Notebook: an antibody Fv against a DUF3024 domain-containing protein

The target is a DUF3024 domain-containing protein from Paenibacillus; the sequence shown may be one domain of it. The binder is an antibody Fv, a heavy-chain and a light-chain variable domain. Every structure and binding effect below is computed, not measured, and may be wrong.

Target: MDDFTKKRIMKIMDSYTQNKVPVHLKNQIKVSYKIRGNNVTLIEERQGYKSDIWVQMPVAQFRIDEKRKWKVYWQDSKNKWHFIDDIEPNEDFETQLKIVDEGHNGMFWG

Starting design: VH: QVQLQESGAEVMKPGASVKISCKATGYTYTNLKIEWMKQRPGGGLEYIGEIHINKGVVYYNEKFKGKATFTADTSSNTAYMQLSSLTSEDSAVYYCARLNNDGGYWGQGTTLTVSS VL: DIELTQSPATLSVTPGDSVSLSCRASQSLDDVLHWYQQKSHEPPRLLIKYASTLESGIPSRFSGSGSGTDFTLSINSVETEDFGMYFCGQKVLALLTFGGGTKLEIK

Structure prediction before any mutation:
Amino acid sequence: MDDFTKKRIMKIMDSYTQNKVPVHLKNQIKVSYKIRGNNVTLIEERQGYKSDIWVQMPVAQFRIDEKRKWKVYWQDSKNKWHFIDDIEPNEDFETQLKIVDEGHNGMFWG
Amino acid sequence: QVQLQESGAEVMKPGASVKISCKATGYTYTNLKIEWMKQRPGGGLEYIGEIHINKGVVYYNEKFKGKATFTADTSSNTAYMQLSSLTSEDSAVYYCARLNNDGGYWGQGTTLTVSS
Amino acid sequence: DIELTQSPATLSVTPGDSVSLSCRASQSLDDVLHWYQQKSHEPPRLLIKYASTLESGIPSRFSGSGSGTDFTLSINSVETEDFGMYFCGQKVLALLTFGGGTKLEIK
Repeated sequence: MDDFTKKRIMKIMDSYTQNKVPVHLKNQIKVSYKIRGNNVTLIEERQGYKSDIWVQMPVAQFRIDEKRKWKVYWQDSKNKWHFIDDIEPNEDFETQLKIVDEGHNGMFWG
Repeated sequence: QVQLQESGAEVMKPGASVKISCKATGYTYTNLKIEWMKQRPGGGLEYIGEIHINKGVVYYNEKFKGKATFTADTSSNTAYMQLSSLTSEDSAVYYCARLNNDGGYWGQGTTLTVSS
Repeated sequence: DIELTQSPATLSVTPGDSVSLSCRASQSLDDVLHWYQQKSHEPPRLLIKYASTLESGIPSRFSGSGSGTDFTLSINSVETEDFGMYFCGQKVLALLTFGGGTKLEIK
């Protein structure tokens, strides 16, 4: 993705991830994101029950396509990404982020 | 359709530990989060915490840290909750649930009675 | 933390009465609030999702309204099968919160 789009996404995601976790949950839950190429990955981290190590759990991935529309993906238990066909690709990243934030019938944040 | 099956009722003495199971069937691999709730007779629902079976990660409500311990068996899609150092205040029905943002599915409940 | 305050704690009514149950949130939930019915010796059952959407198979005498911080469950012409406990609940991240419940009992 171009530098202008990347900077805009970073501003949105910096704000979103900084505000997603209430203060009293921050000792057990972290939320972050990664940008790689055309992919924006939303990540939740928690401690495992077998270790003190923080474990990253990808929540969703946003991929911008050649038509400049954002597609939303989910990750299965084998770490494979799948397109969510009942979420319409959309030029507006914030619309897609809102769908994920609201949970999409419990697919996210559930 | 998701179904949650809990282990049977338990009668325990103070100071003991108990392990309650919750087996999930009819479940897709992406949403294997299991929530645990406590309900005393005539009381409301208290959230104990949750476990993501496949990733082995947990969250505990601060009120229940040290009391409840979650584990899981990924091969059988079974979540476990161990309650330690039992007292009469632990006597309750314990539910496992899968509560997406829209209300989800509930186990049948496990009644725990702690008496001397 | 989000707190859900239900009132009244108990409603004593005669079958045929119409009632309203209140749930108040300590901060805005938009419409992300659900209503549950719990009968004796049973797990809770979802009645209303997202403040006002009736769950499949639930009688039309149940309805929900409200948004933000004030939510209402209404039962038009209470039937004998409706007596029991009613809870409001919501989940955001690991913030799973239930109200204290309203007991609907026969007068």

Numbering is sequential along each chain, not an antibody scheme.

The site mixes greasy and charged surface. Target V21, P22, L25, I29 and W109 form a nonpolar patch facing the light-chain CDR3 and heavy-chain Y59. Target R46, Q47, Y49, V55 and M57 lie under the heavy-chain CDR2, with R46 supplying positive charge. Target W74 to S77 and the loop from G103 to G110 border the heavy-chain CDR1 and CDR3. The starting design is the first reference.

1. The variant is heavy-chain G56R + light-chain L93K. In the reference, G56 in CDR2 shares a backbone-to-backbone H-bond with target Y49, and L93 in CDR3 sits against target V21, I29 and W109. The predicted effect is strongly negative, and the model finds no reliable placement for the variant, so there are no new contacts to read. A lysine charge probably suits that nonpolar patch badly, but the share of each edit is unknown. The reference stays.

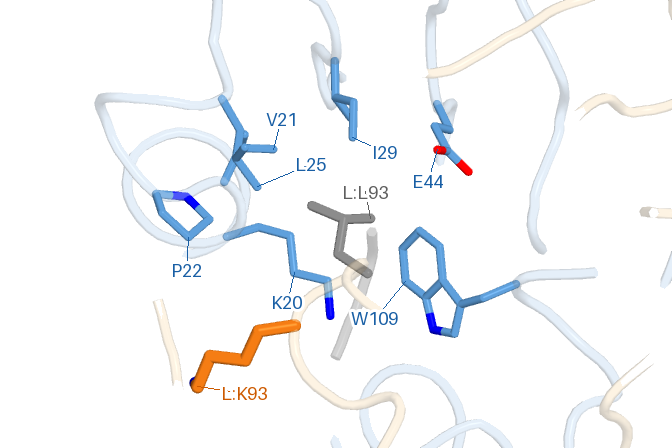
Light-chain L93K, with the old side chain in gray, the new one in orange and target residues K20, V21, P22, L25, I29, E44 and W109 in blue. Each close-up shows one of several predicted models, with close polar atoms joined by dashes; a bond that most other predictions lack is treated as absent in the text.

2. The variant is heavy-chain K33A + V57E. K33 in CDR1 lies against target G110 and H-bonds to its backbone, though its charge is also close to that of target R46. V57 in CDR2 covers target R46, Q47, V55 and M57. This variant is predicted to bind far more weakly, with no dependable pose. Glutamate could in principle attract R46, but it likely fits poorly beside V55 and M57; the loss of K33 may matter as well. The reference is unchanged.

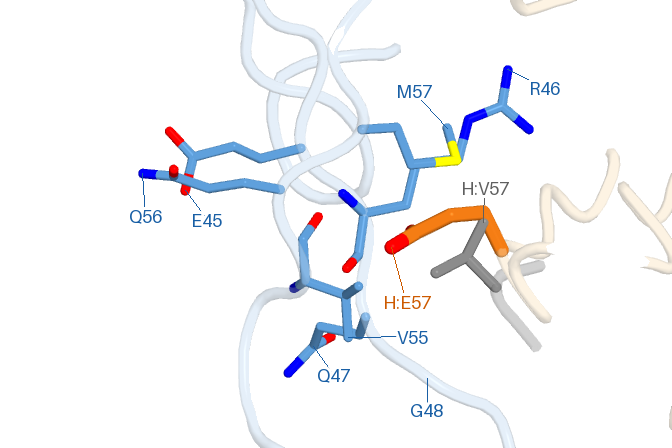
Heavy-chain V57E, laid onto the earlier design's pose, near target E45, R46, Q47, G48, V55, Q56 and M57.

3. The variant is light-chain A94P. A94, in CDR3, makes only slight contact with target L25, I29 and R46. The predicted effect is negative. P94 does rest against target L25 and I29, yet heavy-chain E62 loses its H-bond to target N27 and light-chain L93 loses its contact with V21. Proline's stiffness may disturb the loop, so that local gains are paid for nearby. The reference stays.

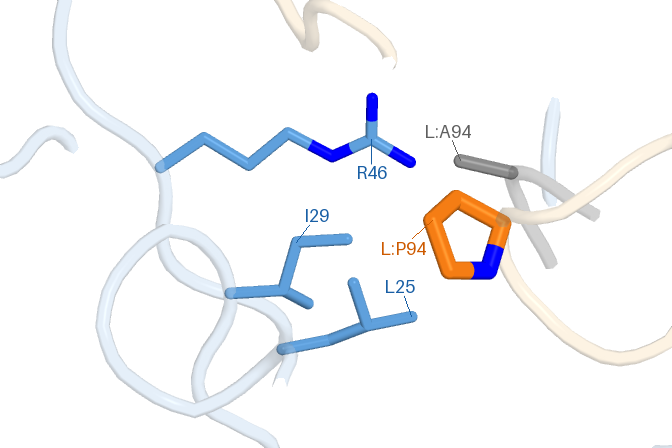
Light-chain A94P beside target L25, I29 and R46.

4. The variant is heavy-chain T30I. T30, in CDR1, touches target W74 and D76. The predicted effect is roughly neutral, so the reference stays. I30 keeps no lasting contact with the target, while light-chain Y50 gains an H-bond to the backbone of target E102. The loss and the gain may offset each other; isoleucine cannot offer the polar group that threonine has near D76.

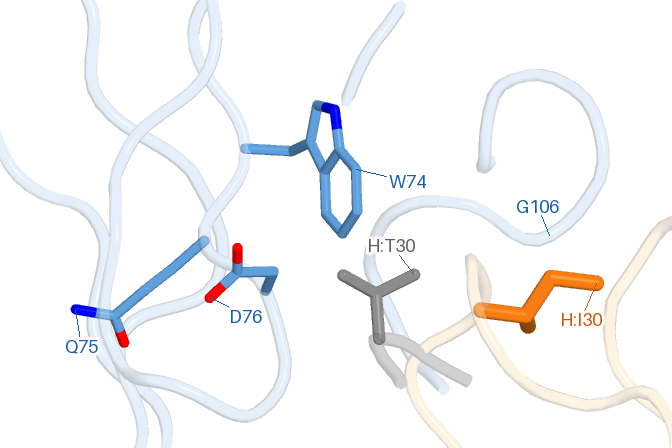
Heavy-chain T30I near target W74, Q75, D76 and G106.

5. The variant is heavy-chain Y29N + E50Y. Y29 in CDR1 only grazes target S77, whereas E50 in CDR2 forms a salt bridge with target R46. Predicted binding is much weaker, and the pose is unreliable. Tyrosine carries no negative charge to pair with R46, which is a likely cost, although Y29N is not tested separately. The reference is kept.

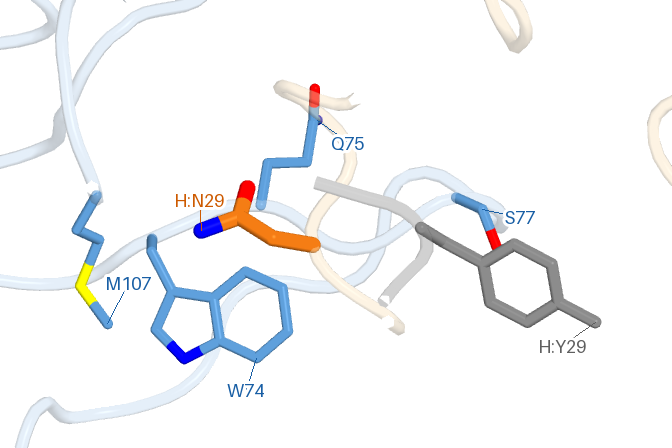
Heavy-chain Y29N near target W74, Q75, S77 and M107.

6. The variant is heavy-chain I51L. I51, in CDR2, lies against target Y49. The predicted effect is close to nil, and the reference remains. L51 keeps the same contact, as might be expected when one nonpolar side chain replaces another of equal size.

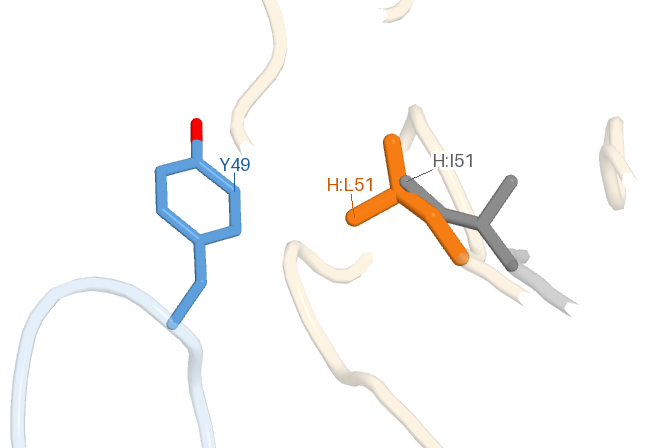
Heavy-chain I51L against target Y49.

7. The variant is heavy-chain Y59K + N100W. Y59 in CDR2 covers target L25, Q28 and I29, and N100 in CDR3 sits on target G106. The variant is predicted to bind far more weakly and has no trustworthy pose. Lysine gives up an aromatic ring over a largely nonpolar spot, but tryptophan's bulk could also be to blame. The reference stays.

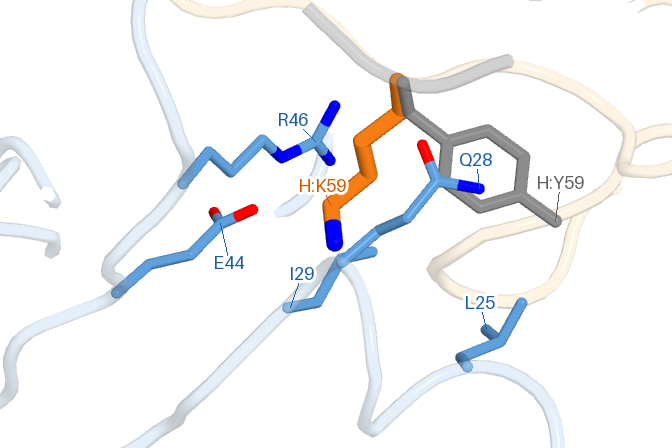
Heavy-chain Y59K, laid onto the earlier design's pose, near target L25, Q28, I29, E44 and R46.

8. The variant is heavy-chain Y59K alone, at the same Y59 contacts with target L25, Q28 and I29. Again the predicted effect is strongly negative, without a dependable pose. This edit is therefore enough by itself to produce a large predicted loss, probably because a charged, flexible chain replaces the ring. What N100W adds in the previous variant remains unknown. The reference does not change.

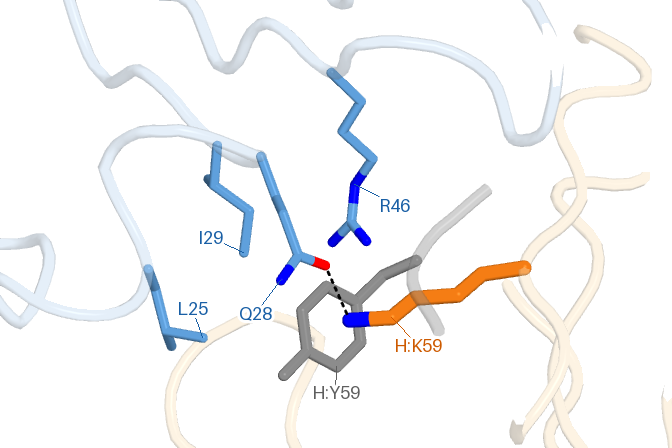
Heavy-chain Y59K near target L25, Q28, I29 and R46.

9. The variant is heavy-chain N101L + light-chain L93Y. N101, in CDR3, H-bonds to the backbone of target E102; L93 touches target V21, I29 and W109. The predicted effect is positive, and both edits are carried into the new reference. L101 now rests on target G106. Y93 reaches K20, V21, L25, I29, E44 and W109 and H-bonds to E44, while heavy-chain E50 loses some contact with R46. The larger nonpolar and aromatic surface may help, but the pair does not show which edit matters.

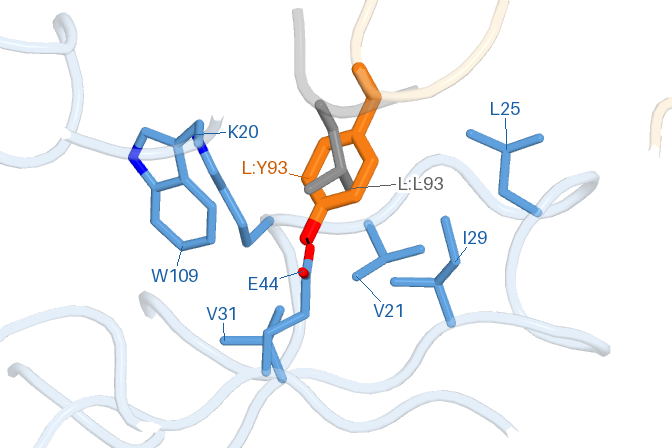
Light-chain L93Y near target K20, V21, L25, I29, V31, E44 and W109.

10. The variant is heavy-chain K33S + N54R. In the current reference, K33 sits near the like charge of target R46, and N54 in CDR2 scarcely meets target S77. The variant is predicted to bind far more weakly, with no reliable pose. Relieving the K33 repulsion does not rescue it; the contacts do not explain why, and the edits cannot be separated. The reference stays.

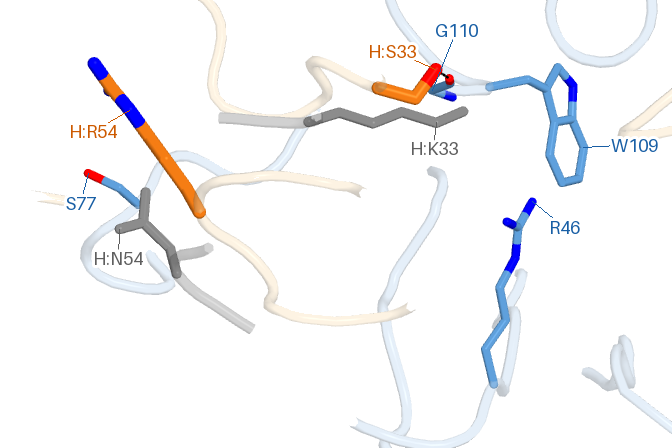
Heavy-chain K33S and N54R near target R46, S77, W109 and G110.

11. The variant is heavy-chain Y59H + light-chain L95V. Y59 covers target L25, Q28 and I29, and L95 in CDR3 also leans on L25. The predicted effect is strongly negative, and the pose is not dependable. Both replacements are smaller, so weaker cover over L25 is a plausible reason, with the blame undivided. The reference is retained.

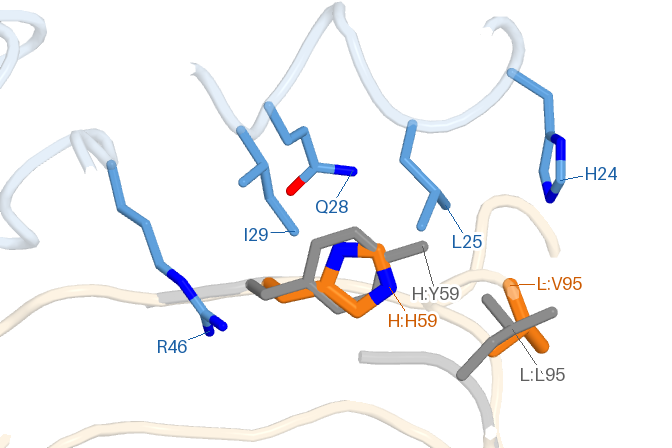
Heavy-chain Y59H and light-chain L95V, laid onto the earlier design's pose, near target H24, L25, Q28, I29 and R46.

12. The variant is light-chain Y93G. Y93 touches target K20, V21, L25, I29, E44 and W109, with an H-bond to E44. Predicted binding is weaker. G93 holds no lasting contact with the target, which fits the removal of a whole side chain from the patch. The reference stays.

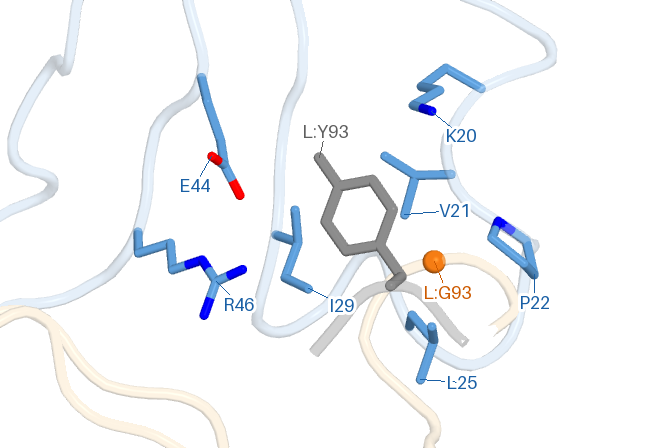
Light-chain Y93G near target K20, V21, P22, L25, I29, E44 and R46.

13. The variant is heavy-chain E50D + K55T. E50 holds a salt bridge with target R46; K55, in CDR2, covers target M57 and H-bonds to target N79. The predicted effect is strongly negative. D50 keeps the salt bridge, but T55 only brushes M57, and heavy-chain A72 loses its contact with target Y49. Threonine is probably too short to replace lysine's reach, though E50D may contribute. The reference stands.

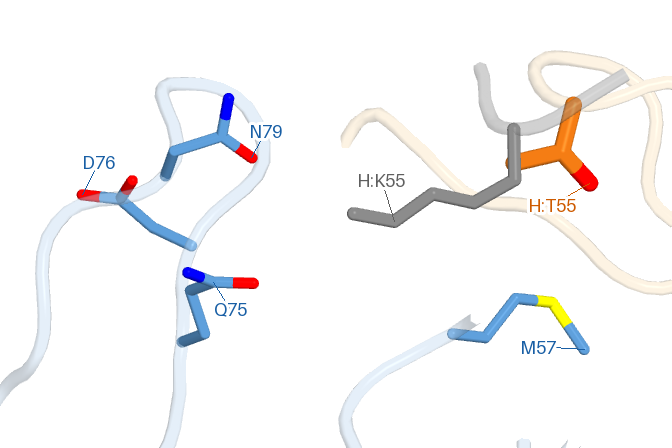
Heavy-chain K55T near target M57, Q75, D76 and N79.

14. The variant is heavy-chain I51G + V58I. Both positions are in CDR2 and touch target Y49; V58 also shares a backbone-to-backbone H-bond with target Q47. The variant is predicted to bind far more weakly. I58 keeps that H-bond and adds contact with target G48, but G51 hardly meets Y49, and contacts from heavy-chain V57, T71 and A72 disappear. The missing side chain at 51 is the likelier problem, without being isolated. The reference stays.

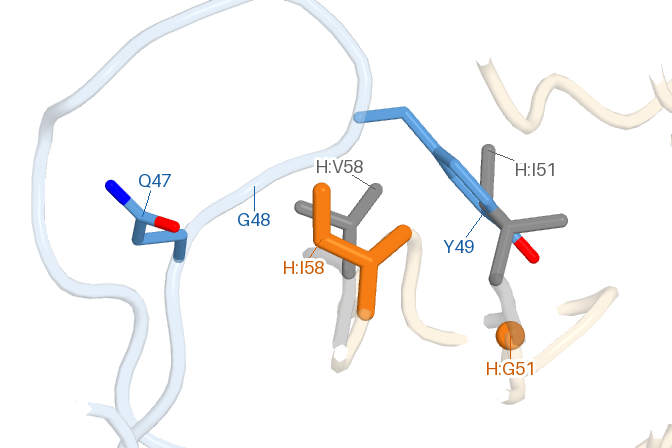
Heavy-chain V58I and I51G near target Q47, G48 and Y49.

15. The variant is heavy-chain T30S + V58P. T30 now just grazes target S77, while V58 bonds to Q47 through its backbone and rests on Y49. The predicted effect is negative. S30 gains an H-bond to the backbone of target Q75 and touches D76, and N31 gains H-bonds at target F108 and G110. Against this, P58 only skims R46, and I51 and G56 lose their contacts with Y49. Proline has no backbone NH to offer, which may unsettle this strand, but the pair leaves the cause open. The reference stays.

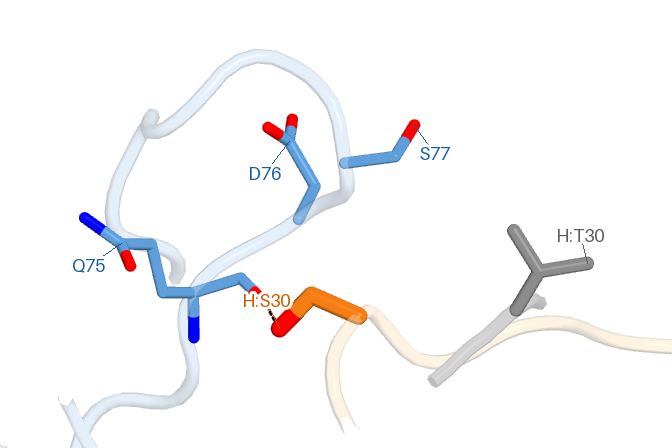
Heavy-chain T30S near target Q75, D76 and S77, with the old binder laid onto the new pose.

16. The variant is heavy-chain V58D + L101Y. V58 keeps its Q47 and Y49 contacts in the reference, and L101 rests on target G106. Predicted binding is far weaker, and no pose can be trusted. Aspartate brings a charge where valine offers nonpolar surface, a possible cost, but L101Y is not separated from it. The reference remains.

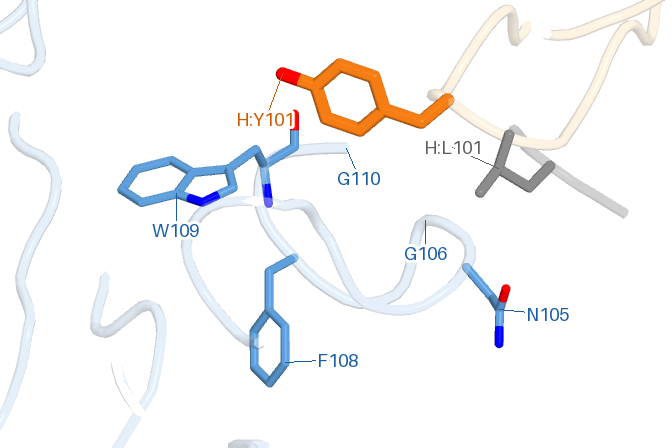
Heavy-chain L101Y, laid onto the earlier design's pose, near target N105, G106, F108, W109 and G110.

17. The variant is light-chain Y93L, at the position where Y93 covers the nonpolar patch and H-bonds to target E44. The predicted effect is positive, and L93 is carried forward. It touches target V21, I29 and W109 and forms a backbone-to-backbone H-bond with W109. Heavy-chain K33 and N100 gain H-bonds to the backbones of G110 and G106. Leucine may simply fit the patch with less bulk. The new reference differs from the starting design only by heavy-chain N101L.

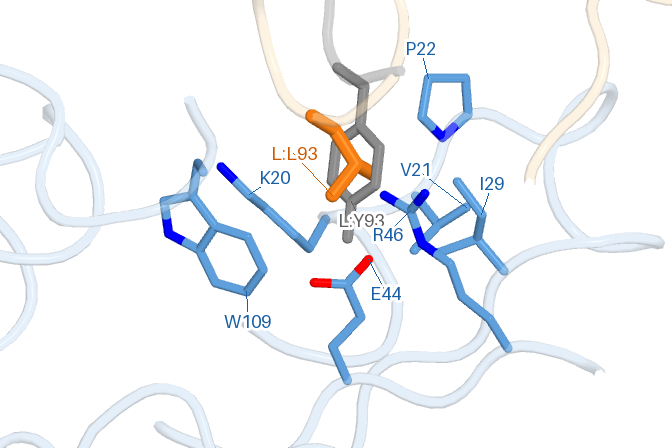
Light-chain Y93L near target K20, V21, P22, I29, E44, R46 and W109.

18. The variant is heavy-chain V58P alone. V58 has its backbone H-bond to target Q47 and its contact with Y49. This variant is predicted to bind much more tightly and becomes the reference. P58 itself only skims Q47 and Y49, and K33, I51 and G56 lose contacts, but the whole pose shifts: Y27 now rests on target G106 and H-bonds to its backbone, and Y29 meets target W74. The benefit seems to come from the new pose rather than from P58's own contacts, which do not fully explain its size.

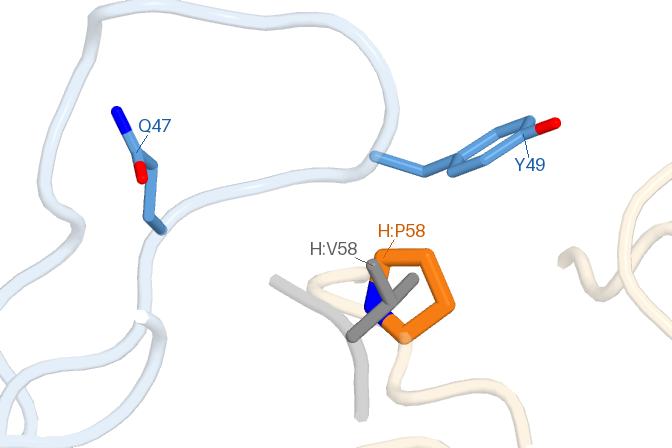
Heavy-chain V58P near target Q47 and Y49.

The overall best is this last variant, the starting design with heavy-chain N101L + V58P, and its predicted interface is confident.

Final design: VH: QVQLQESGAEVMKPGASVKISCKATGYTYTNLKIEWMKQRPGGGLEYIGEIHINKGVPYYNEKFKGKATFTADTSSNTAYMQLSSLTSEDSAVYYCARLNLDGGYWGQGTTLTVSS VL: DIELTQSPATLSVTPGDSVSLSCRASQSLDDVLHWYQQKSHEPPRLLIKYASTLESGIPSRFSGSGSGTDFTLSINSVETEDFGMYFCGQKVLALLTFGGGTKLEIK

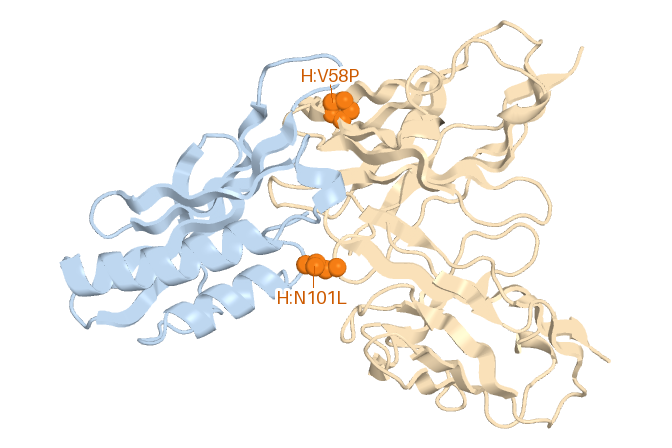
The whole final complex, with the target in pale blue, the binder in pale orange and the side chains that differ from the start as orange spheres.

What this target wants from a binder, as the predictions favor it, starts with the nonpolar patch. Heavy-chain Y59 should stay aromatic and large: lysine alone is enough for a large predicted loss, and histidine also fails, though beside L95V. Light-chain 93 favors leucine; tyrosine is usable but weaker, glycine is worse, and lysine fails in a pair. Light-chain A94 is better left alone than made proline.

Around target R46, an acidic side chain at heavy-chain 50 makes sense, and E50 keeps its salt bridge in the final design. Aspartate keeps the bridge too, but its variant fails alongside K55T, so the bridge alone is not sufficient. K33 is worth keeping despite its like charge near R46: in the final pose it also pairs with target E44, and both replacements fail, each in a pair. V57 and K55 cover V55 and M57, where a nonpolar side chain and a long one, respectively, look suitable.

Heavy-chain 51 accepts isoleucine or leucine, while glycine is doubtful. Position 30 tolerates isoleucine, and its threonine H-bonds to the backbone of target Q75 in the final pose. At position 101, leucine is predicted to improve on asparagine, since it is the only change left once light-chain L93 returns.

Proline at heavy-chain 58 calls for the most care. It is strongly favored alone with light-chain L93, yet unfavorable with T30S when Y93 is present, so its value appears to depend on its surroundings. The general lesson is to keep the greasy patch covered, keep charge facing charge, and retest a failed edit alone before discarding it.